An aspartate, set in a strand among the small side chains of a β-sheet, was the most distinctive residue of this site on a DUF4279 domain-containing protein from Fretibacterium. All structures and changes in binding described here were predicted, not measured.

Target sequence: MKKKSSVYPQIQVDFSVFYPSPLDVITNLLGVEPKKCRQTVVIPNPLYYWYMVTEQSHCRCLQEKFDEMISMLGKLGAKVEVLQQLVKDYEIGVDFGGVVVMKNGDAPELCLSKETIALLASLNAQFGIALYKP

Starting minibinder, 89 residues: MDLKKYVDSVYKFEFGDEIVTLYVLRKGEYTYVFVVIEEGGKTKYDIVKLPKGEKLTEPTLMRIAAYESEKLEYLSKEEFERRVLEILQ

Computed backbone of the complex, before any changes:
């Protein structure tokens, strides 16, 4: 008998671009409305982040939430070629990652497709997961 | 209490009018992140427990701060302080 979805971990995937100074050109090129993104300054080493995140949901597979993030970026007009050019032109940092909250559920499937891995490599992206154990 | 005196590092993130401060302490078998969130005169508290060897790069710290800022449940100030004191002893 299949377990209820509430036993799956809660997963969200995020995407960020970061640089030591404000990146107004990135915001304009991506066309993202302020209330859908966060910009912040990290102290003690100031760094500006342009940040997006999926909804958090009970899900067994990281790839599914990653696909959701890519779809969100596409709907906002953030084409891979534009991101690749921005990385090249500005030497900006790119990070993909997520938060996994393991309450009563099984461990998540952390597999990513080779297509997803190639995408990350093409952006010189970092990847990280915060694994919460409440 | 003045947490910065008792922890290894402190990071501060500004999300609009919201300020998230992360106090990081590596102790025993865990890396603890004490979370203090300030917005409009209100303060929210949480404690994150991570594996001992967790590498906390700046993107990872930002990820934690962003997640904590949008949680639905937080510790009361009293419970936060009680747990912090237990961890510090």
């Amino acid at each position: 008998m299949k377990k209820k979805s509430s036993v799956y971990p809660q997963i969200q995937v995020d995407f960020s671009v970061f640089y030591p100074s404000p990146l107004d050109v990135i915001t304009n090129l991506l066309g993202v409305e302020p209330k859908k993104c966060r910009q912040t300054v990290v102290i003690p080493n100031p760094l500006y982040y342009w940040y997006m995140v999926t909804e958090q949901s009970h899900c067994r597979c990281l790839q599914e939430k990653f696909d959701e993030m890519i779809s969100m970026l596409g709907k906002l007009g953030a084409k891979v070629e534009v991101l690749q050019q921005l990385v090249k032109d500005y030497e900006i940092g790119v990070d993909f990652g997520g938060v996994v909250v393991m309450k009563n559920g099984d461990a998540p499937e952390l597999c990513l497709s080779k297509e997803t891995i190639a995408l990350l490599a093409s952006l010189n992206a970092q990847f990280g997961i915060a694994l919460y154990k409440p | 209490m003045d947490l910065k005196k008792y922890v290894d590092s402190v990071y501060k993130f500004e999300f609009g009018d919201e300020i998230v401060t992360l106090y990081v302490l590596r102790k025993g078998e865990y890396t603890y992140v004490f979370v203090v969130i300030e917005e409009g005169g209100k303060t929210k508290y949480d404690i994150v427990k991570l594996p001992k060897g967790e590498k906390l790069t700046e993107p990872t710290l930002m990820r934690i701060a962003a997640y904590e800022s949008e949680k639905l449940e937080y510790l009361s100030k009293e419970e936060f302080e009680r747990r912090v004191l237990e961890i510090l002893q």

That aspartate, Asp14, and the target's Asp95 formed salt bridges with Arg63 on the binder's first helix, while the binder's first and fourth strands supplied further contacts. Each mutant was compared with the reference, the best design so far, beginning with the starting sequence.

## F13Q/S69D

The binder's Phe13, in the first strand, rested on target Val42, while Ser69 in the helix had no lasting partner. For this mutant, the interface was predicted to bind far worse. No reliable pose emerged. Losing a hydrophobic contact may have hurt, but so may the added charge.

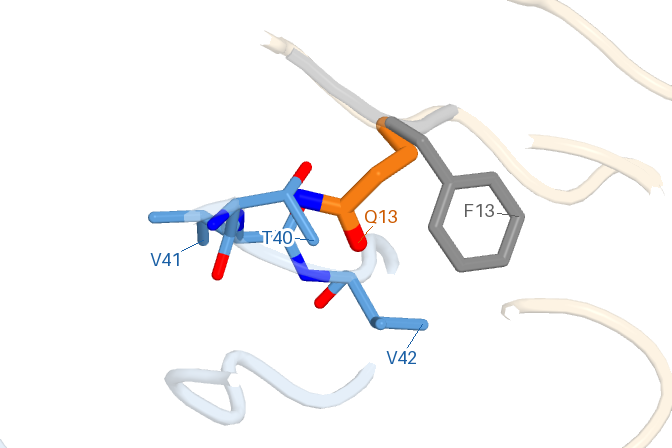
F13Q laid onto the reference pose, with the old side chain gray, the new one orange and target Thr40, Val41 and Val42 blue. Here and below, any dashes link polar atoms that lie close in one sampled model; the description keeps to bonds found in a majority of the models.

## K12V/P59R

Binder Lys12 lay against target Ile43, and Pro59, early in the helix, against Phe18 and Asp95. In terms of predicted binding, K12V/P59R made the binder inferior to the reference. Val12 only grazed target residues 40 to 42, while Arg59 kept the proline's partners, added Tyr49 and hydrogen-bonded to Gln126. These additions did not explain the decline, and neither mutation could be singled out.

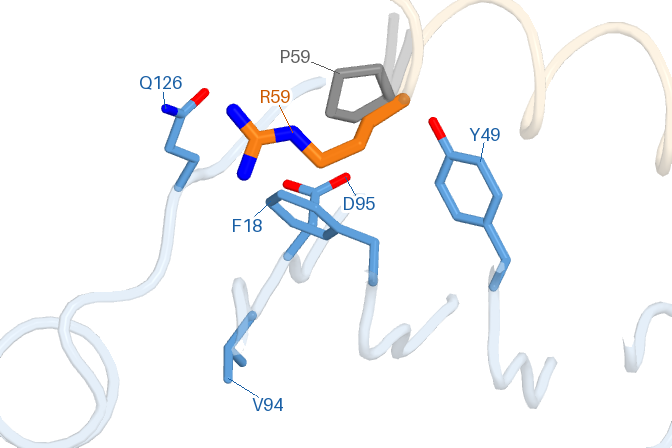
P59R with target Phe18, Tyr49, Val94, Asp95 and Gln126.

## E68I

Glu68, on the binder's helix, hydrogen-bonded to target Tyr132. Versus the reference, E68I was computed to be the weaker binder. Ile68 found no stable contact, probably because a hydrocarbon side chain cannot replace a carboxylate as a hydrogen-bond partner.

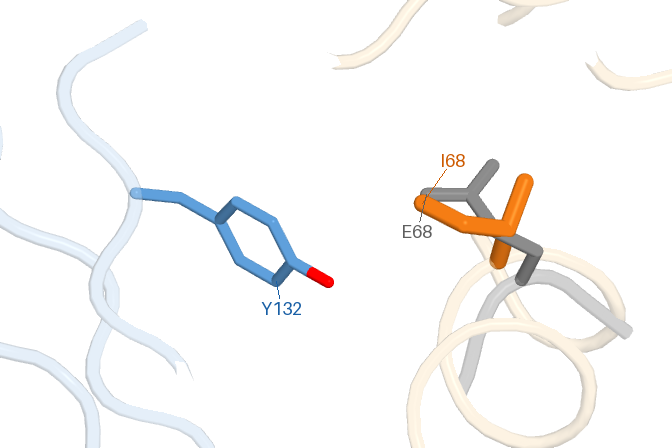
E68I beside target Tyr132.

## E58F/P59Y

In the binder's helix, Glu58 brushed target Val42, Asn45, Leu47 and Tyr49, and Pro59 sat on Phe18 and Asp95. The modelled interface bound far worse with E58F/P59Y. The binder could not be placed with confidence. Two aromatic rings may have crowded this end of the helix, or the proline itself may have mattered, since both mutants lacking it lost ground.

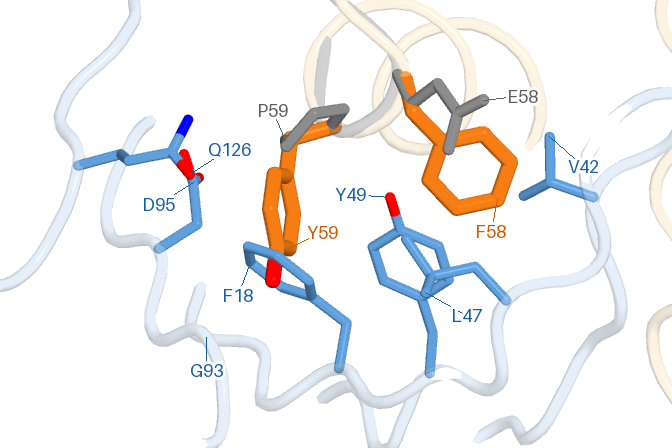
E58F/P59Y laid onto the reference pose, with target residues including Phe18, Leu47, Tyr49 and Asp95.

## Y67L

The binder's Tyr67 reached from the helix to target Gln12, Val99 and Tyr132. For expected binding, Y67L left the design far inferior to the reference. It yielded no dependable pose. Leucine is hydrophobic but lacks tyrosine's reach, flat ring and hydroxyl, some combination of which this patch apparently required.

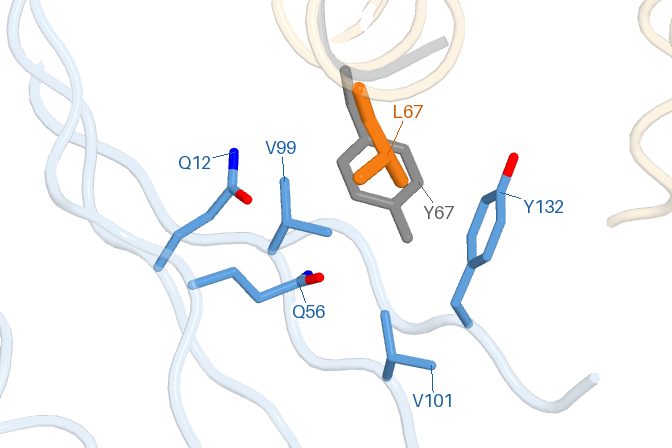
Y67L among target Gln12, Gln56, Val99, Val101 and Tyr132.

## K12I

Lys12, in the binder's first strand, leaned on target Ile43. Against the reference, K12I was predicted to be an equally good binder. Ile12 made a backbone-to-backbone hydrogen bond with target Val41. Such bonds need no particular side chain, which may explain the tolerance. Lys12 stayed.

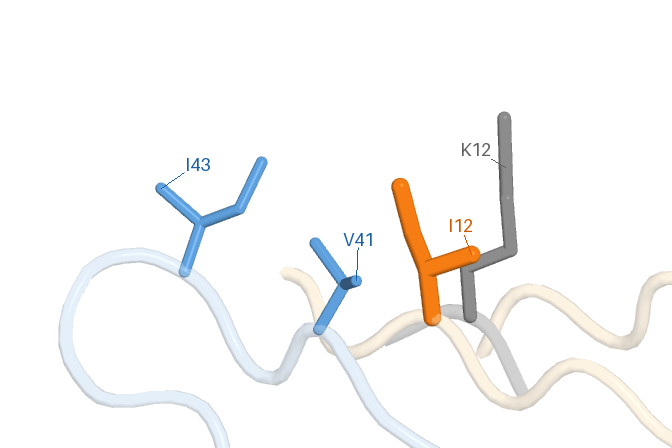
K12I with target Val41 and Ile43.

## A66I

Ala66, on the binder's helix, touched target Tyr51. With A66I, the computed interface bound no differently. Ile66 met the same tyrosine, suggesting room for a larger aliphatic group but no reward for it. The starting design remained the reference.

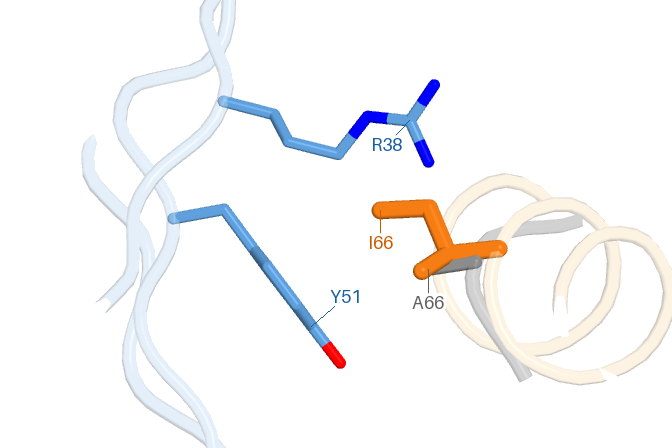
A66I with target Arg38 and Tyr51.

## Y11A/M62F

Tyr11 in the binder's first strand lay on target Pro44, and Met62 in the helix on Tyr49 and Tyr51. In predicted binding, Y11A/M62F made the design far superior, and it became the reference. Ala11 had no persistent contact, while Phe62 kept both tyrosines and reached Thr40. A rigid ring may have fitted there better than flexible methionine, but removing Tyr11 could also have contributed.

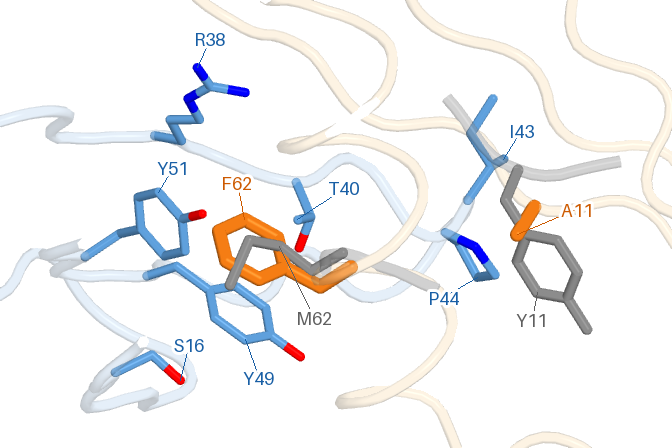
Y11A/M62F with target residues including Thr40, Pro44, Tyr49 and Tyr51.

## E70S

In the new reference, Glu70 on the binder's helix formed salt bridges with target Lys36 and Arg38. By comparison, E70S was expected to be the weaker binder. Ser70 scarcely reached Lys36. The likely cost was the removal of negative charge beside a basic loop.

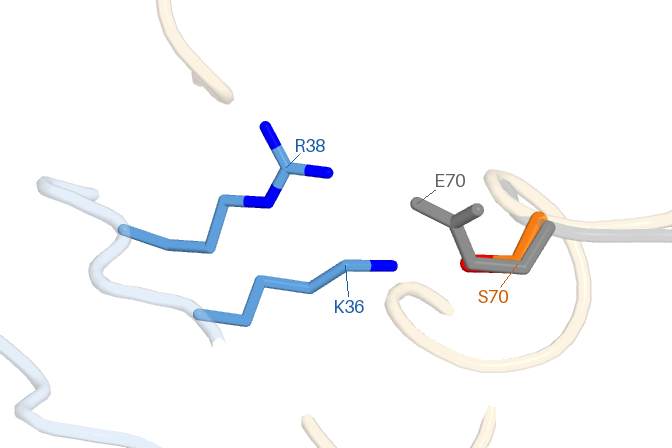
E70S with target Lys36 and Arg38.

## V48A

Val48, in the binder's fourth strand, pressed against target Tyr132. For V48A, the interface was predicted to bind better, and the mutation was carried forward. Ala48 still touched Tyr132, although binder Leu50 lost that contact and Tyr67 lost a hydrogen bond to target Gln56. A smaller residue may have accommodated Tyr132 more comfortably, but the contacts did not account for the gain.

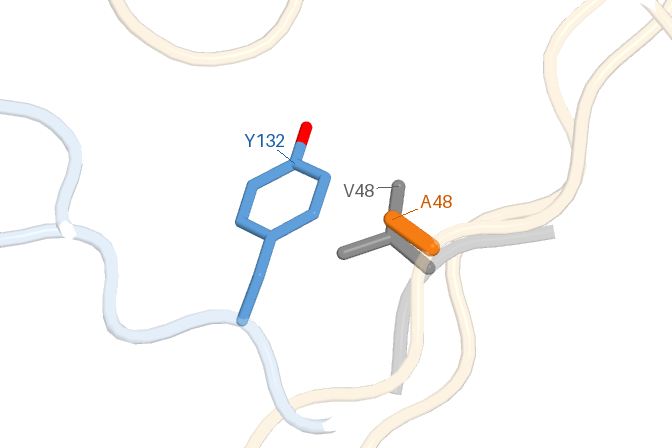
V48A beside target Tyr132.

## K49Y/A66F

Lys49, in the binder's fourth strand, lay along target Lys133 and paired with it backbone to backbone, while Ala66 touched Tyr51. In modelled binding, K49Y/A66F was inferior to the reference. Tyr49 kept the backbone bond but lost the packing. Phe66 spread across target Lys35, Lys36, Tyr51 and Val53, and binder Glu58 gained contact with Leu47. Either the loss at position 49 or excess bulk at 66 could have been responsible.

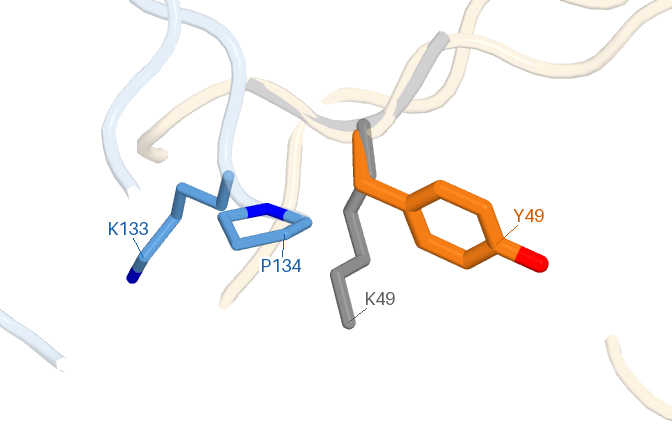
K49Y with target Lys133 and Pro134.

## T57N

Thr57, in a binder loop, made no sustained contact with the target. Versus the reference, T57N was predicted to bind equally well. Asn57 was just as unengaged, so this exchange of small polar residues probably mattered little to the interface. It was not kept.

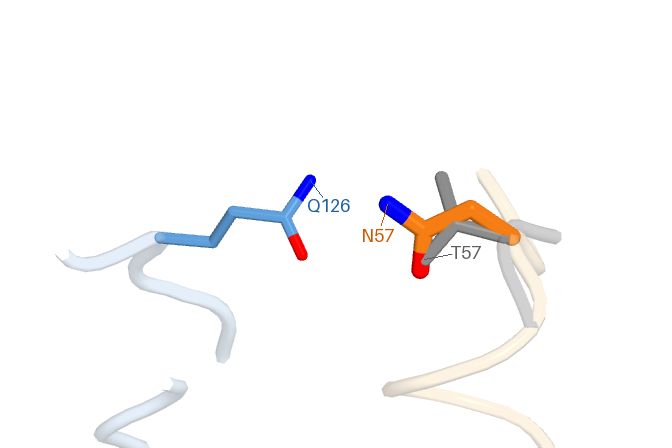
T57N with target Gln126.

## E54Q

Glu54, another binder loop residue, also lacked a regular partner. For E54Q, the computed interface bound better, making this mutant the reference. Gln54 hydrogen-bonded to the backbone of target Ile129 and Leu131, and binder Leu50 settled against Leu131 and Tyr132. An amide can donate as well as accept hydrogen bonds, which plausibly suited an exposed strand edge better than a carboxylate did.

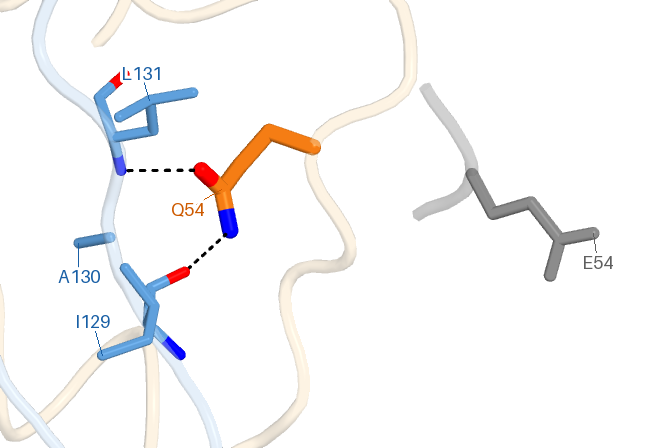
E54Q, with the previous binder laid onto the new pose, beside target Ile129, Ala130 and Leu131.

## F15Q

Phe15, in the binder's first strand, by now rested on target Arg38. In terms of expected binding, F15Q put the binder on par with the reference. Gln15 lay against the same arginine, so the ring seemed dispensable. The reference kept Phe15.

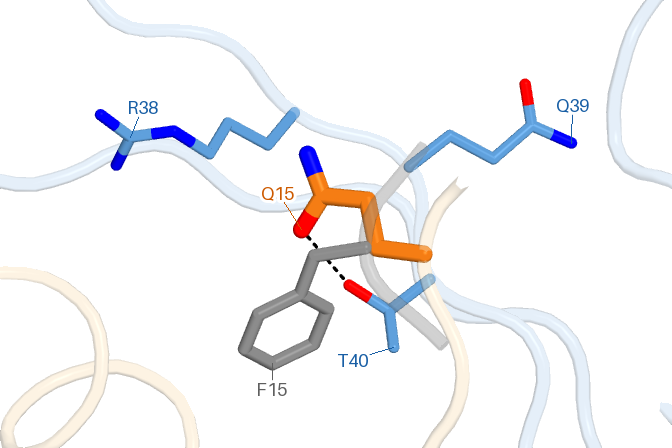
F15Q with target Arg38, Gln39 and Thr40.

## S69Y

In this reference, Ser69 on the binder's helix hydrogen-bonded to target Arg38. S69Y was modelled as an equally good binder and was not adopted. Tyr69 had no settled contact, while binder Glu58 gained a backbone hydrogen bond to target Tyr49. The serine's bond was perhaps worth little, or its loss was offset.

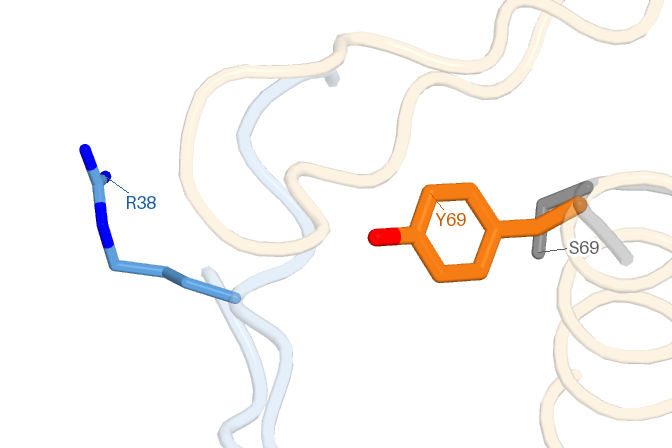
S69Y beside target Arg38.

## F62N

The binder's Phe62 nestled against target Thr40, Tyr49 and Tyr51. With F62N, the interface was predicted to bind no differently, and Phe62 stayed. Asn62 hydrogen-bonded to Thr40 and touched Tyr49, and binder Glu58 again gained a backbone bond to Tyr49. Polar contacts apparently could stand in for aromatic packing, which cautioned against crediting the Y11A/M62F gain to the ring alone.

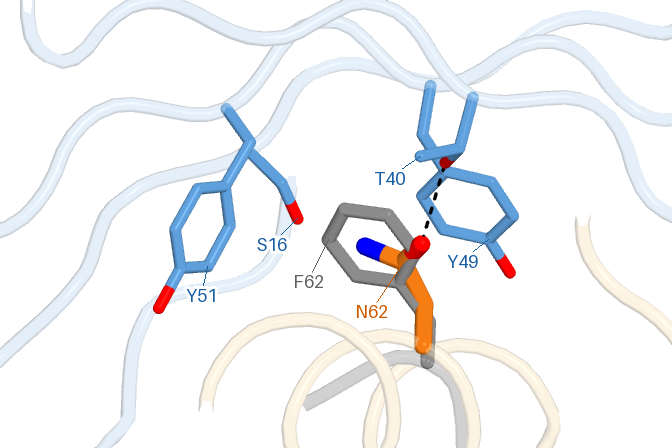
F62N among target Ser16, Thr40, Tyr49 and Tyr51.

## K12Q

Binder Lys12 at this stage only skimmed target Val41 and Val42. Versus the reference, K12Q was computed to be an equally good binder and was not retained. Gln12 lightly touched Thr40 and Val41. Elsewhere, binder Phe62 lost contact with Thr40, and Ser69 and Glu70 lost their bonds to Arg38, suggesting that these particular links to the target's loop were not essential.

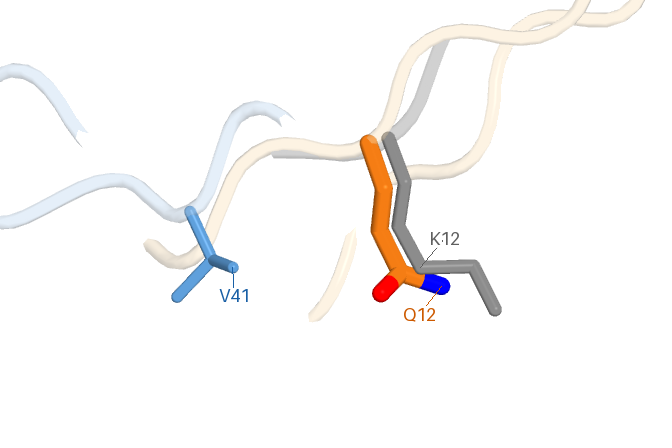
K12Q beside target Val41.

## The resulting design

The best design overall carried Y11A/V48A/E54Q/M62F. It had a confidently modelled interface and was predicted to bind far better than the start.

Final sequence: MDLKKYVDSVAKFEFGDEIVTLYVLRKGEYTYVFVVIEEGGKTKYDIAKLPKGQKLTEPTLFRIAAYESEKLEYLSKEEFERRVLEILQ

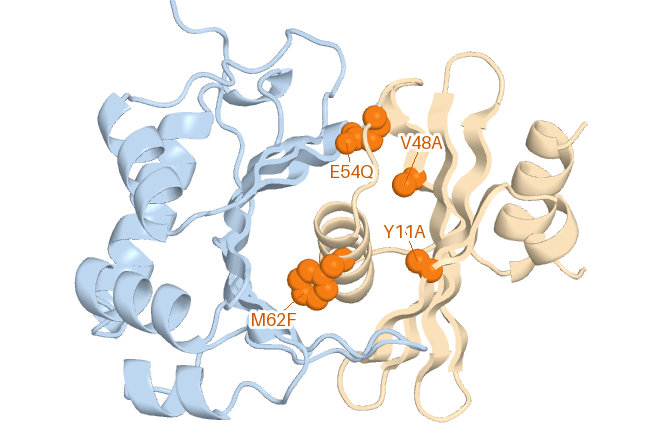
The final complex, with the target pale blue, the binder pale orange and side chains that differ from the start as orange spheres.

## What the predictions favored

The favored binder laid its helix across the target's sheet, with Arg63 pairing with target Asp14 and Asp95 and Ile64 covering Ala130, although neither binder position was varied. The clearest preferences surrounded target Tyr132, where the binder did best with tyrosine at 67, a hydrogen-bonding glutamate at 68 and a small alanine at 48. Nearby, a neutral amide at 54 engaged the target's backbone, alongside packing from binder Leu50 and Pro51 and backbone pairing from Lys49.

The predictions also favored an acidic residue at binder position 70, near target Lys36 and Arg38. With alanine at 11, either phenylalanine or asparagine served at 62, facing target Thr40 and Tyr49. Binder positions 12, 15, 57, 66 and 69 tolerated the single mutations tried, without benefit.

The mutations to avoid on direct evidence were Y67L above all, then E68I and E70S. Replacing binder Phe13, Lys49 or Pro59, or introducing Val12, Phe58, Phe66 or Asp69, was disfavored only in paired mutations, so individual blame remained uncertain. Larger side chains that touched more of the target did not reliably improve predicted binding.